# Side-chain swaps in a minibinder against an Hpt domain

A histidine on a helix face, the residue through which Hpt domains relay phosphoryl groups, is the landmark of this binding site. The target is an Hpt domain from Eubacteriales, and the binder is a 67-residue minibinder that meets it with two helices. All structures and binding effects are computed rather than measured, and may be mistaken.

Target sequence: MTLEQFYDTIGGDYKKTISRLSSEALVKKFVLKYADDRTCLELADAIESQDWSAAFRAAHTLKGIALNLGFDSLYTVSSELTEVLRGGRPLTDMSLWTAVDAGNANIVRAIGEIDA

Starting binder sequence: SVNLTPKELFRAFLKLIKRLLKKIKKAIKKVKKAKKDGDKKEARKAEDELHDLIVFVGISIAIYLAD

The two are predicted to dock like this:
């Protein structure tokens, strides 16, 4: 798929992201490297360990990445997760984490389908 | 594939960093104003915006240099 089709697939905004990041070449470079980003793995580990301060920091970082790369669907759910974890509060609704985990998995899968 | 030359990619990256630094300056001003005004909700919002920009600057530099 093209980079534009990738953004359609993952619920993002291609044109807005190109404008934010200056060029399609930079956006493609950053999107391809997202598959190697460990932030969502760190979030999963923090939640499993019940380290809620670490979970907040990882969720907050993931939100910032999603916002700037134009991953709007992931940004929405990671922003909600960030707010419930703020101040190191325990996560009581696992559906937010499930949505973030699924959103990340969908993006990583779709990255593997971008044309070389 | 159609890629930018190394020189063109570097210039696009510098343009991005310049834009991000400008947004960071604006976000710092928003934080200062909100704290001076005692507006805790606006201060928290502006601090989150500043955090998101700082995180992305760091990630952008790391990704650009990873090649």
């Amino acid at each position: 798929m093209t980079l534009e089709q990738f953004y359609d697939t993952i619920g993002g905004d291609y044109k807005k992201t190109i404008s934010r990041l200056s060029s399609e070449a930079l956006v493609k470079k950053f999107v391809l490297k997202y598959a190697d980003d460990r932030t969502c793995l760190e979030l999963a580990d923090a939640i499993e360990s019940q380290d809620w301060s670490a979970a907040f920091r990882a969720a907050h970082t993931l939100k910032g990445i999603a916002l700037n790369l134009g991953f709007d669907s992931l940004y929405t759910v990671s922003s909600e997760l960030t707010e419930v974890l703020r101040g190191g509060r325990p996560l009581t609704d696992m559906s937010l984490w499930t949505a973030v985990d699924a959103g990340n998995a969908n993006i990583v899968r779709a990255i593997g389908e971008i044309d070389a | 594939s159609v890629n930018l030359t190394p020189k063109e990619l570097f210039r696009a990256f510098l343009k991005l960093i310049k834009r991000l630094l400008k947004k960071i300056k604006k976000a710092i001003k928003k934080v200062k104003k909100a704290k001076k005004d005692g507006d805790k909700k606006e201060a928290r919002k502006a601090e989150d915006e500043l955090h998101d920009l700082i995180v992305f600057v760091g990630i952008s530099i790391a990704i650009y240099l990873a090649d």

On the target, the site runs from that histidine, H60, across a hydrophobic patch (L21, L26, F30, I65, L69) to a charged edge (K29, K33, D37). Each step modifies the running best, initially the starting binder, and only improvements are carried forward.

## Step 1: F56->M

Binder F56, in helix 2, rests against target L21, F30, N68 and L69. Carrying F56->M, the binder is predicted to bind worse than the running best. No reliable complex emerges, so the methionine's contacts are unknown. In these surroundings, a flexible chain may fill the hydrophobic patch less well than the ring.

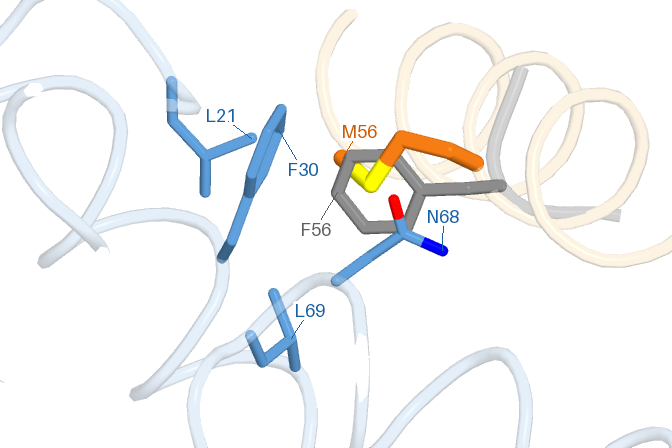
F56->M beside target L21, F30, N68 and L69, with the old side chain gray, the new one orange and target residues blue. Each close-up shows one of several predicted models, with close polar atoms joined by dashes; the text counts only contacts that most of the models share.

## Step 2: L4->I + L16->E + A66->S

Binder loop residues L4 and A66 touch target A25 and graze K33, respectively, while L16 in helix 1 meets target L21, L26 and F30. For binding to the target, the combination is computed to be detrimental. The binder cannot be placed with confidence. A carboxylate facing hydrophobic residues is a plausible cause, but no swap is isolated.

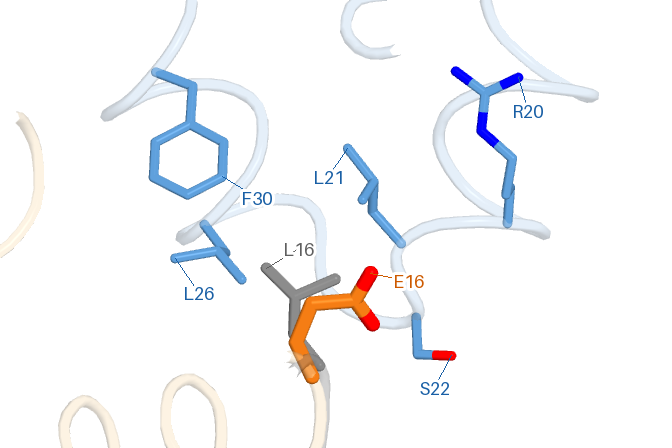
L16->E near target L21, L26 and F30.

## Step 3: R44->V

Binder R44, in helix 2, forms a salt bridge with target E83 but also lies against the like-charged R86. Predicted affinity following R44->V, with the running best as reference, is maintained. Valine makes no lasting contact, and binder D48 gains a hydrogen bond to target H60. The lost attraction and the relieved repulsion may roughly cancel. R44 stays.

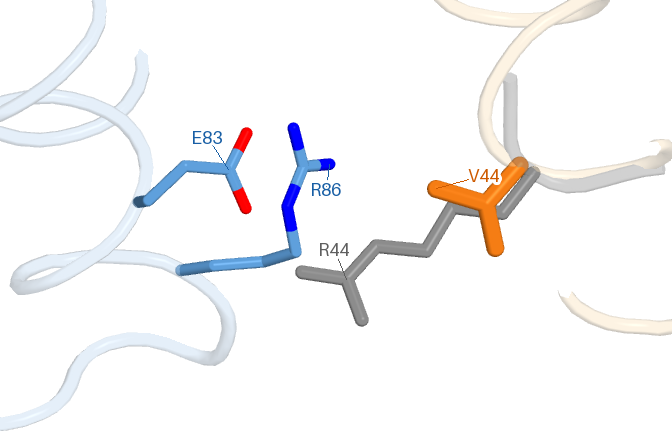
R44->V with target E83 and R86.

## Step 4: A12->G + D48->T + D67->E

Binder A12 in helix 1 touches target L26. Binder D48 in helix 2 pairs with target R86 close to the like-charged E83, and binder loop residue D67 pairs with target K29. Applied to this binder, the swaps are predicted to be strongly detrimental to binding. No dependable pose results. Glycine may weaken helix 1 while threonine forfeits a salt bridge, although their effects cannot be separated.

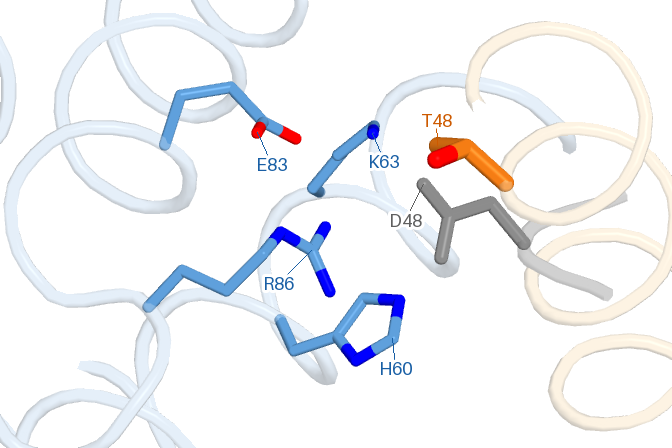
D48->T among target H60, K63, E83 and R86.

## Step 5: S60->A

Binder S60, in helix 2, lies against target F30. The complex formed by the target and the binder bearing S60->A is predicted to be tighter than with the running best. Alanine keeps the same contact, and probably helps because a methyl group suits both the aromatic neighbour and the helix better than a polar side chain does. This design becomes the running best.

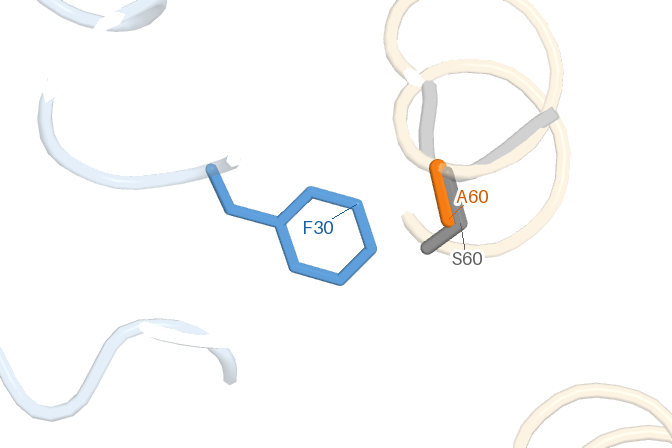
S60->A next to target F30.

## Step 6: F56->Y

This swap adds a hydroxyl to the binder ring that contacts target L21, F30, N68 and L69. Carrying F56->Y, the binder is expected to bind far worse than the running best. Its placement is too uncertain to assign contacts. The hydroxyl may lack room or a hydrogen-bond partner in this largely nonpolar spot.

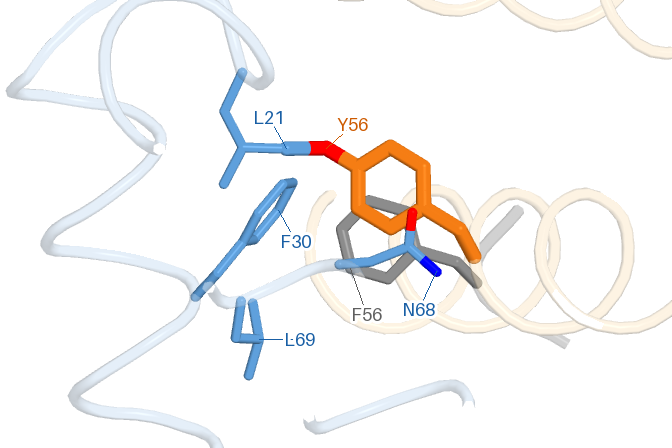
F56->Y with target L21, F30, N68 and L69.

## Step 7: I59->Q

Binder I59, in helix 2, leans on target I65. For binding to the target, I59->Q is modelled as neutral. Glutamine still reaches I65, though binder V55 loses target T61. Its methylene groups may stand in for part of the isoleucine. The swap is not adopted at this step.

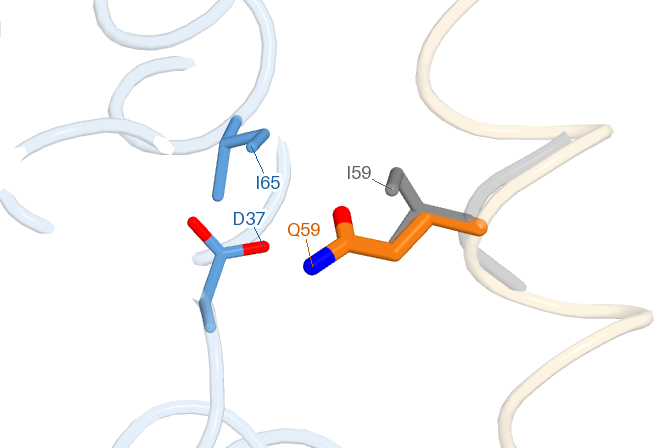
I59->Q near target D37 and I65.

## Step 8: I63->Y

Binder I63, late in helix 2, contacts target K29, F30 and K33. Predicted affinity following I63->Y, with the running best as reference, increases greatly. Tyrosine lies against target F30, K33, Y34 and D37 and forms a hydrogen bond with D37. Binder Y64 and A66 pick up target K29 and K33, respectively, while binder F13 eases away from target L26.

The gain probably arises because tyrosine suits the border of the hydrophobic patch: its ring covers nonpolar surface and its hydroxyl can reach a carboxylate. The swap joins S60->A in the running best.

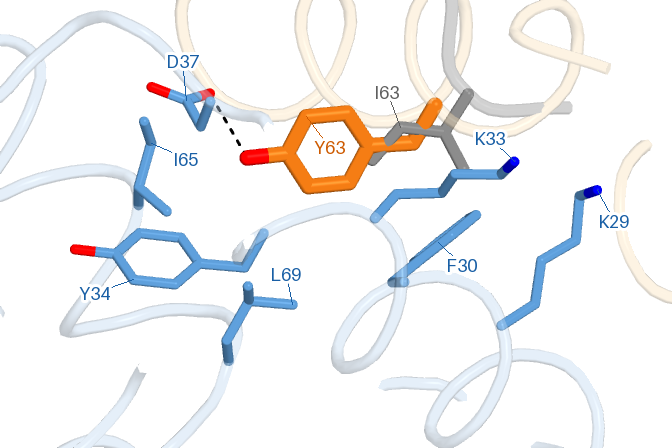
I63->Y among target K29, F30, K33, Y34 and D37.

## Step 9: F13->Y

Binder F13, in helix 1, now only brushes target L26 and F30. Applied to this binder, F13->Y is predicted to be neutral for binding. Tyrosine just grazes L26. Binder V55 and I59 gain target I65 and L69, respectively, while binder D52 loses target G64 and binder F56 loses target F30 and L69. These shifts may offset one another, and F13 is retained.

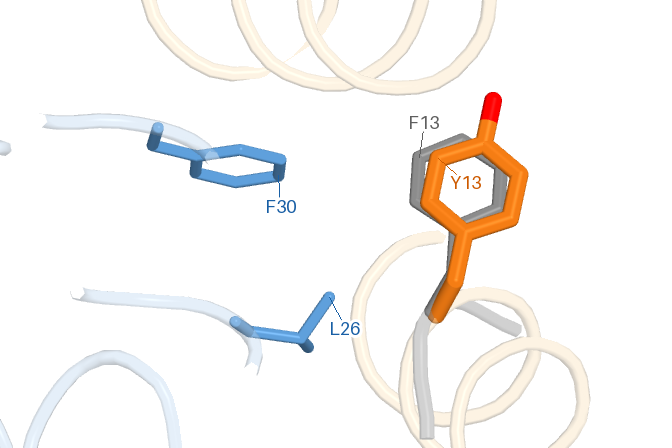
F13->Y beside target L26 and F30.

## Step 10: A66->E

Binder A66, in the C-terminal loop, touches target K33. The modelled complex with the binder bearing A66->E is likely no tighter or looser than with the running best. Glutamate lies against K33 without forming a salt bridge, which may be why the charge adds nothing. Elsewhere, binder V2 reaches target E24, and binder R44 loses its bridge to target E83. A66 stays.

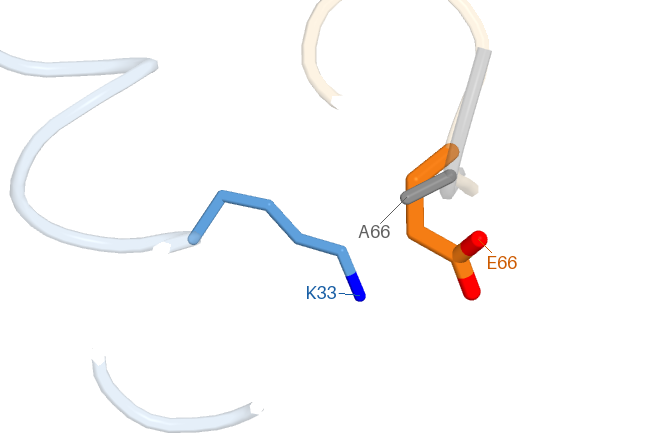
A66->E next to target K33.

## Step 11: F56->Q

Here a polar amide replaces the binder ring that sits against target L21, F30, N68 and L69. Carrying F56->Q, the binder is predicted to bind worse than the running best. Glutamine instead contacts target L67 and makes a backbone hydrogen bond with N68. Among other shifts, binder D52 gains a hydrogen bond to target H60, and binder L16 loses target L26. The new polar contacts apparently fail to repay the lost hydrophobic packing.

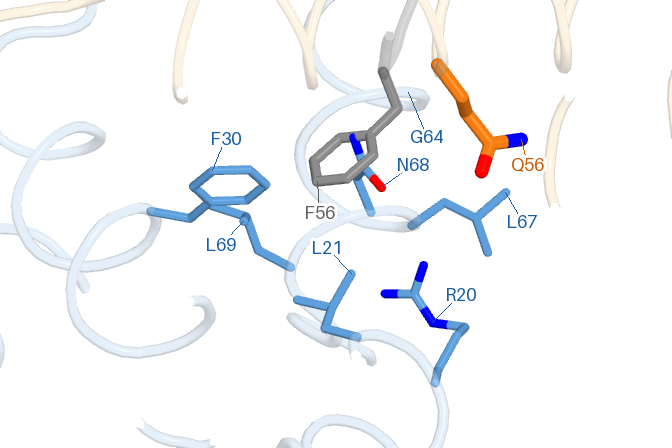
F56->Q with target L21, F30, L67, N68 and L69.

## Step 12: D67->E

D67, the binder's last residue, only skims target K33 in the running best. For binding to the target, D67->E is computed to be neutral. Glutamate finds no stable partner, and binder D52 loses its backbone hydrogen bond with target N68. The chain end is probably too mobile for an extra methylene to matter, and the swap is set aside.

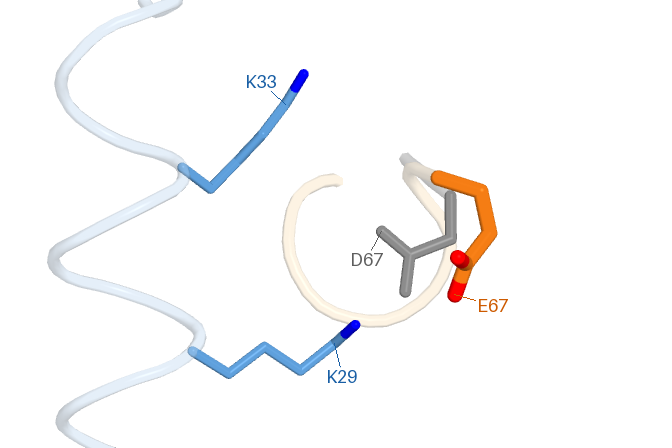
D67->E near target K29 and K33.

## Step 13: L4->V

Binder L4, in the N-terminal loop, rests on target A25. Predicted affinity following L4->V holds at the level of the running best. Valine keeps the contact, suggesting that a shorter aliphatic chain suffices. Binder V2 gains target K28, while hydrogen bonds from binder R19 to target S22 and from binder D52 to target N68 disappear. L4 is retained.

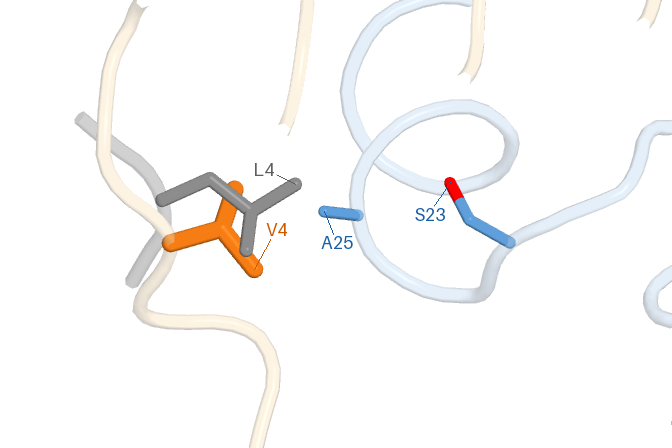
L4->V beside target S23 and A25.

## Step 14: F56->Y

This swap returns in a binder that now has Y63, with F56 still against target L21, F30, N68 and L69. Applied to this binder, F56->Y is predicted to be strongly detrimental to binding. Tyrosine keeps L21 and N68 but not F30 or L69, and binder D52 loses its contact with target G64 and its hydrogen bond with N68. The hydroxyl plausibly displaces the ring from the hydrophobic patch.

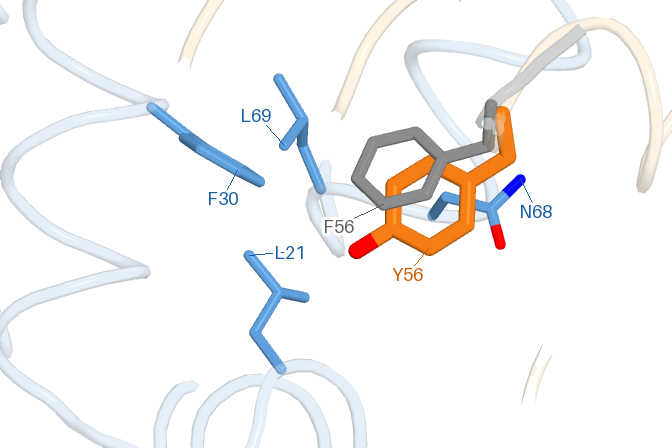
F56->Y among target L21, F30, N68 and L69.

## Step 15: D52->L

Binder D52, in helix 2, forms a salt bridge with target K63, touches G64 and L67, and makes a backbone hydrogen bond with N68. The modelled complex with the binder bearing D52->L is likely tighter than with the running best. Leucine lies against target H60 and K63, while binder H51 loses its hydrogen bond and packing with H60.

Stripping water from a carboxylate is costly, so nonpolar cover for the histidine ring and lysine stem may be worth more than the polar bonds given up. The swap is carried forward.

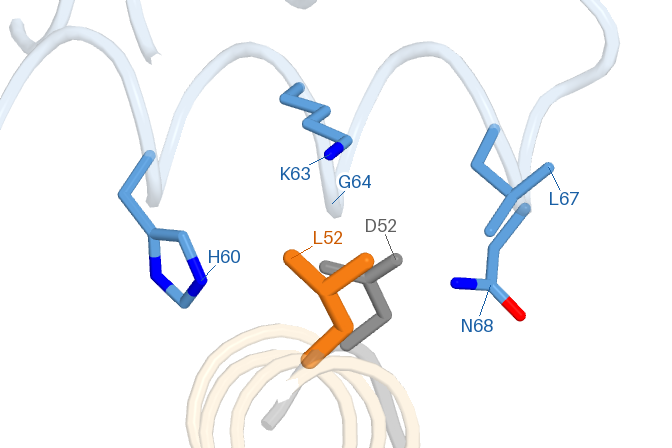
D52->L with target H60, K63, G64, L67 and N68.

## Step 16: I59->Q

With L52 in place, binder I59 still contacts target I65. Carrying I59->Q, the binder is expected to bind worse than the running best. Glutamine keeps I65, but binder L52 loses target K63, and binder F56 loses target F30 and L69. New contacts of binder R19 and H51 with target R20 and H60 seem not to compensate. As the swap is neutral in step 7, its effect probably depends on its neighbours.

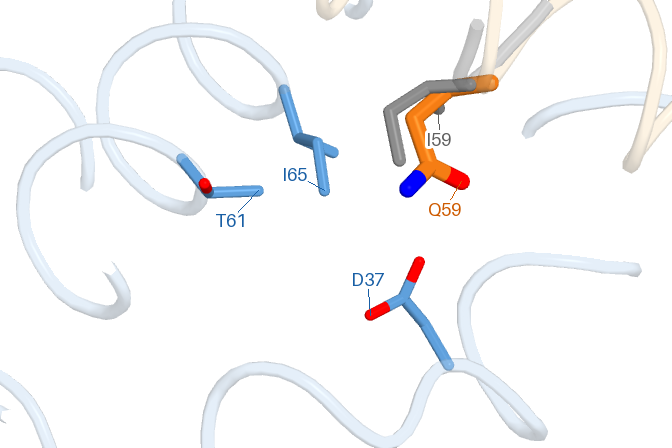
I59->Q near target D37, T61 and I65.

## Step 17: L16->A + F56->M + I59->Q

Binder L16 touches target L21, L26 and F30, binder F56 touches target L21, F30, N68 and L69, and binder I59 touches target I65. For binding to the target, the combination is predicted to be beneficial. A16 keeps only L21. M56 lies along target G64, L67 and N68, with a backbone hydrogen bond to N68, and Q59 spans target T61 and I65. Binder V55 moves from target T61 to H60, while binder Y63 and Y64 gain target I65 and F30, respectively.

Neither F56->M nor I59->Q helps alone in earlier backgrounds, and L16->A is never tested singly. Together, the changes may let the helices settle differently on the target. All three enter the running best.

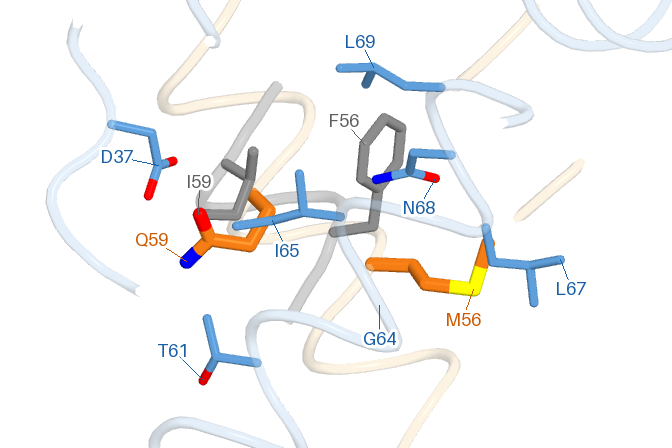
F56->M + I59->Q with target T61, G64, I65, L67 and N68.

## Step 18: F13->Y + K15->F + Q59->M

In binder helix 1, F13 now rests on target L26 and F30, and K15 on target S22. Binder Q59 meets target T61 and I65. Predicted affinity following these swaps, with the running best as reference, decreases sharply. No trustworthy complex is obtained, so contacts cannot explain the loss. F13->Y alone is neutral in step 9, but that position is now more closely packed, so any of the swaps could contribute.

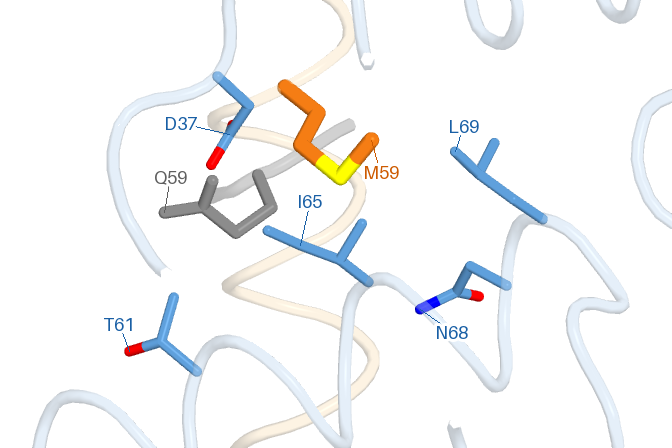
Q59->M among target D37, T61, I65, N68 and L69.

## The resulting design and what the target favors

The overall best is the design from step 17, which carries L16->A + D52->L + F56->M + I59->Q + S60->A + I63->Y. It is predicted to bind far better than the starting binder, and its interface is modelled with confidence.

Final binder sequence: SVNLTPKELFRAFLKAIKRLLKKIKKAIKKVKKAKKDGDKKEARKAEDELHLLIVMVGQAIAYYLAD

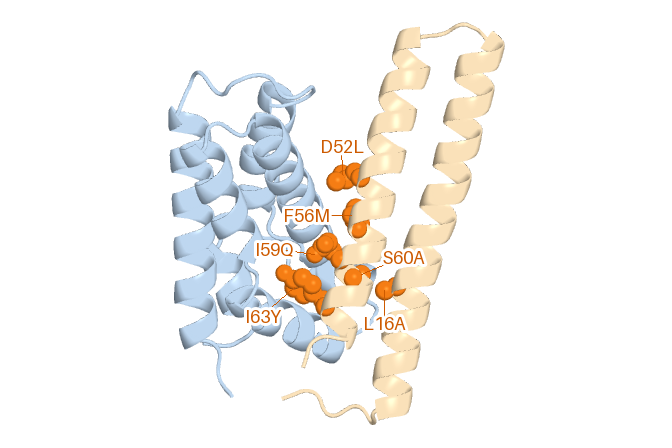
The whole final complex, with the target pale blue, the binder pale orange and side chains that differ from the start as orange spheres.

The predictions favor an interface carried mainly by binder helix 2. The clearest preference is for tyrosine at position 63, which covers target F30 and Y34 and bonds to D37. Position 60 does better with small, nonpolar alanine against target F30, and position 52 with leucine against target H60 and K63. In support, binder L9 and F13 cover target L26, binder R19 bonds to target S19 and S22, and binder D48 pairs with target R86.

Binder positions 16, 56 and 59 are best treated as a set. Phenylalanine at 56 outperforms every single replacement tried, yet methionine there is favored in the company of A16 and Q59. Single swaps at binder positions 4, 13, 44, 66 and 67 make little predicted difference. The predictions argue against tyrosine or glutamine at 56 and, less certainly because the swaps come in groups, against a charge at 16, glycine at 12 or loss of the aspartate at 48.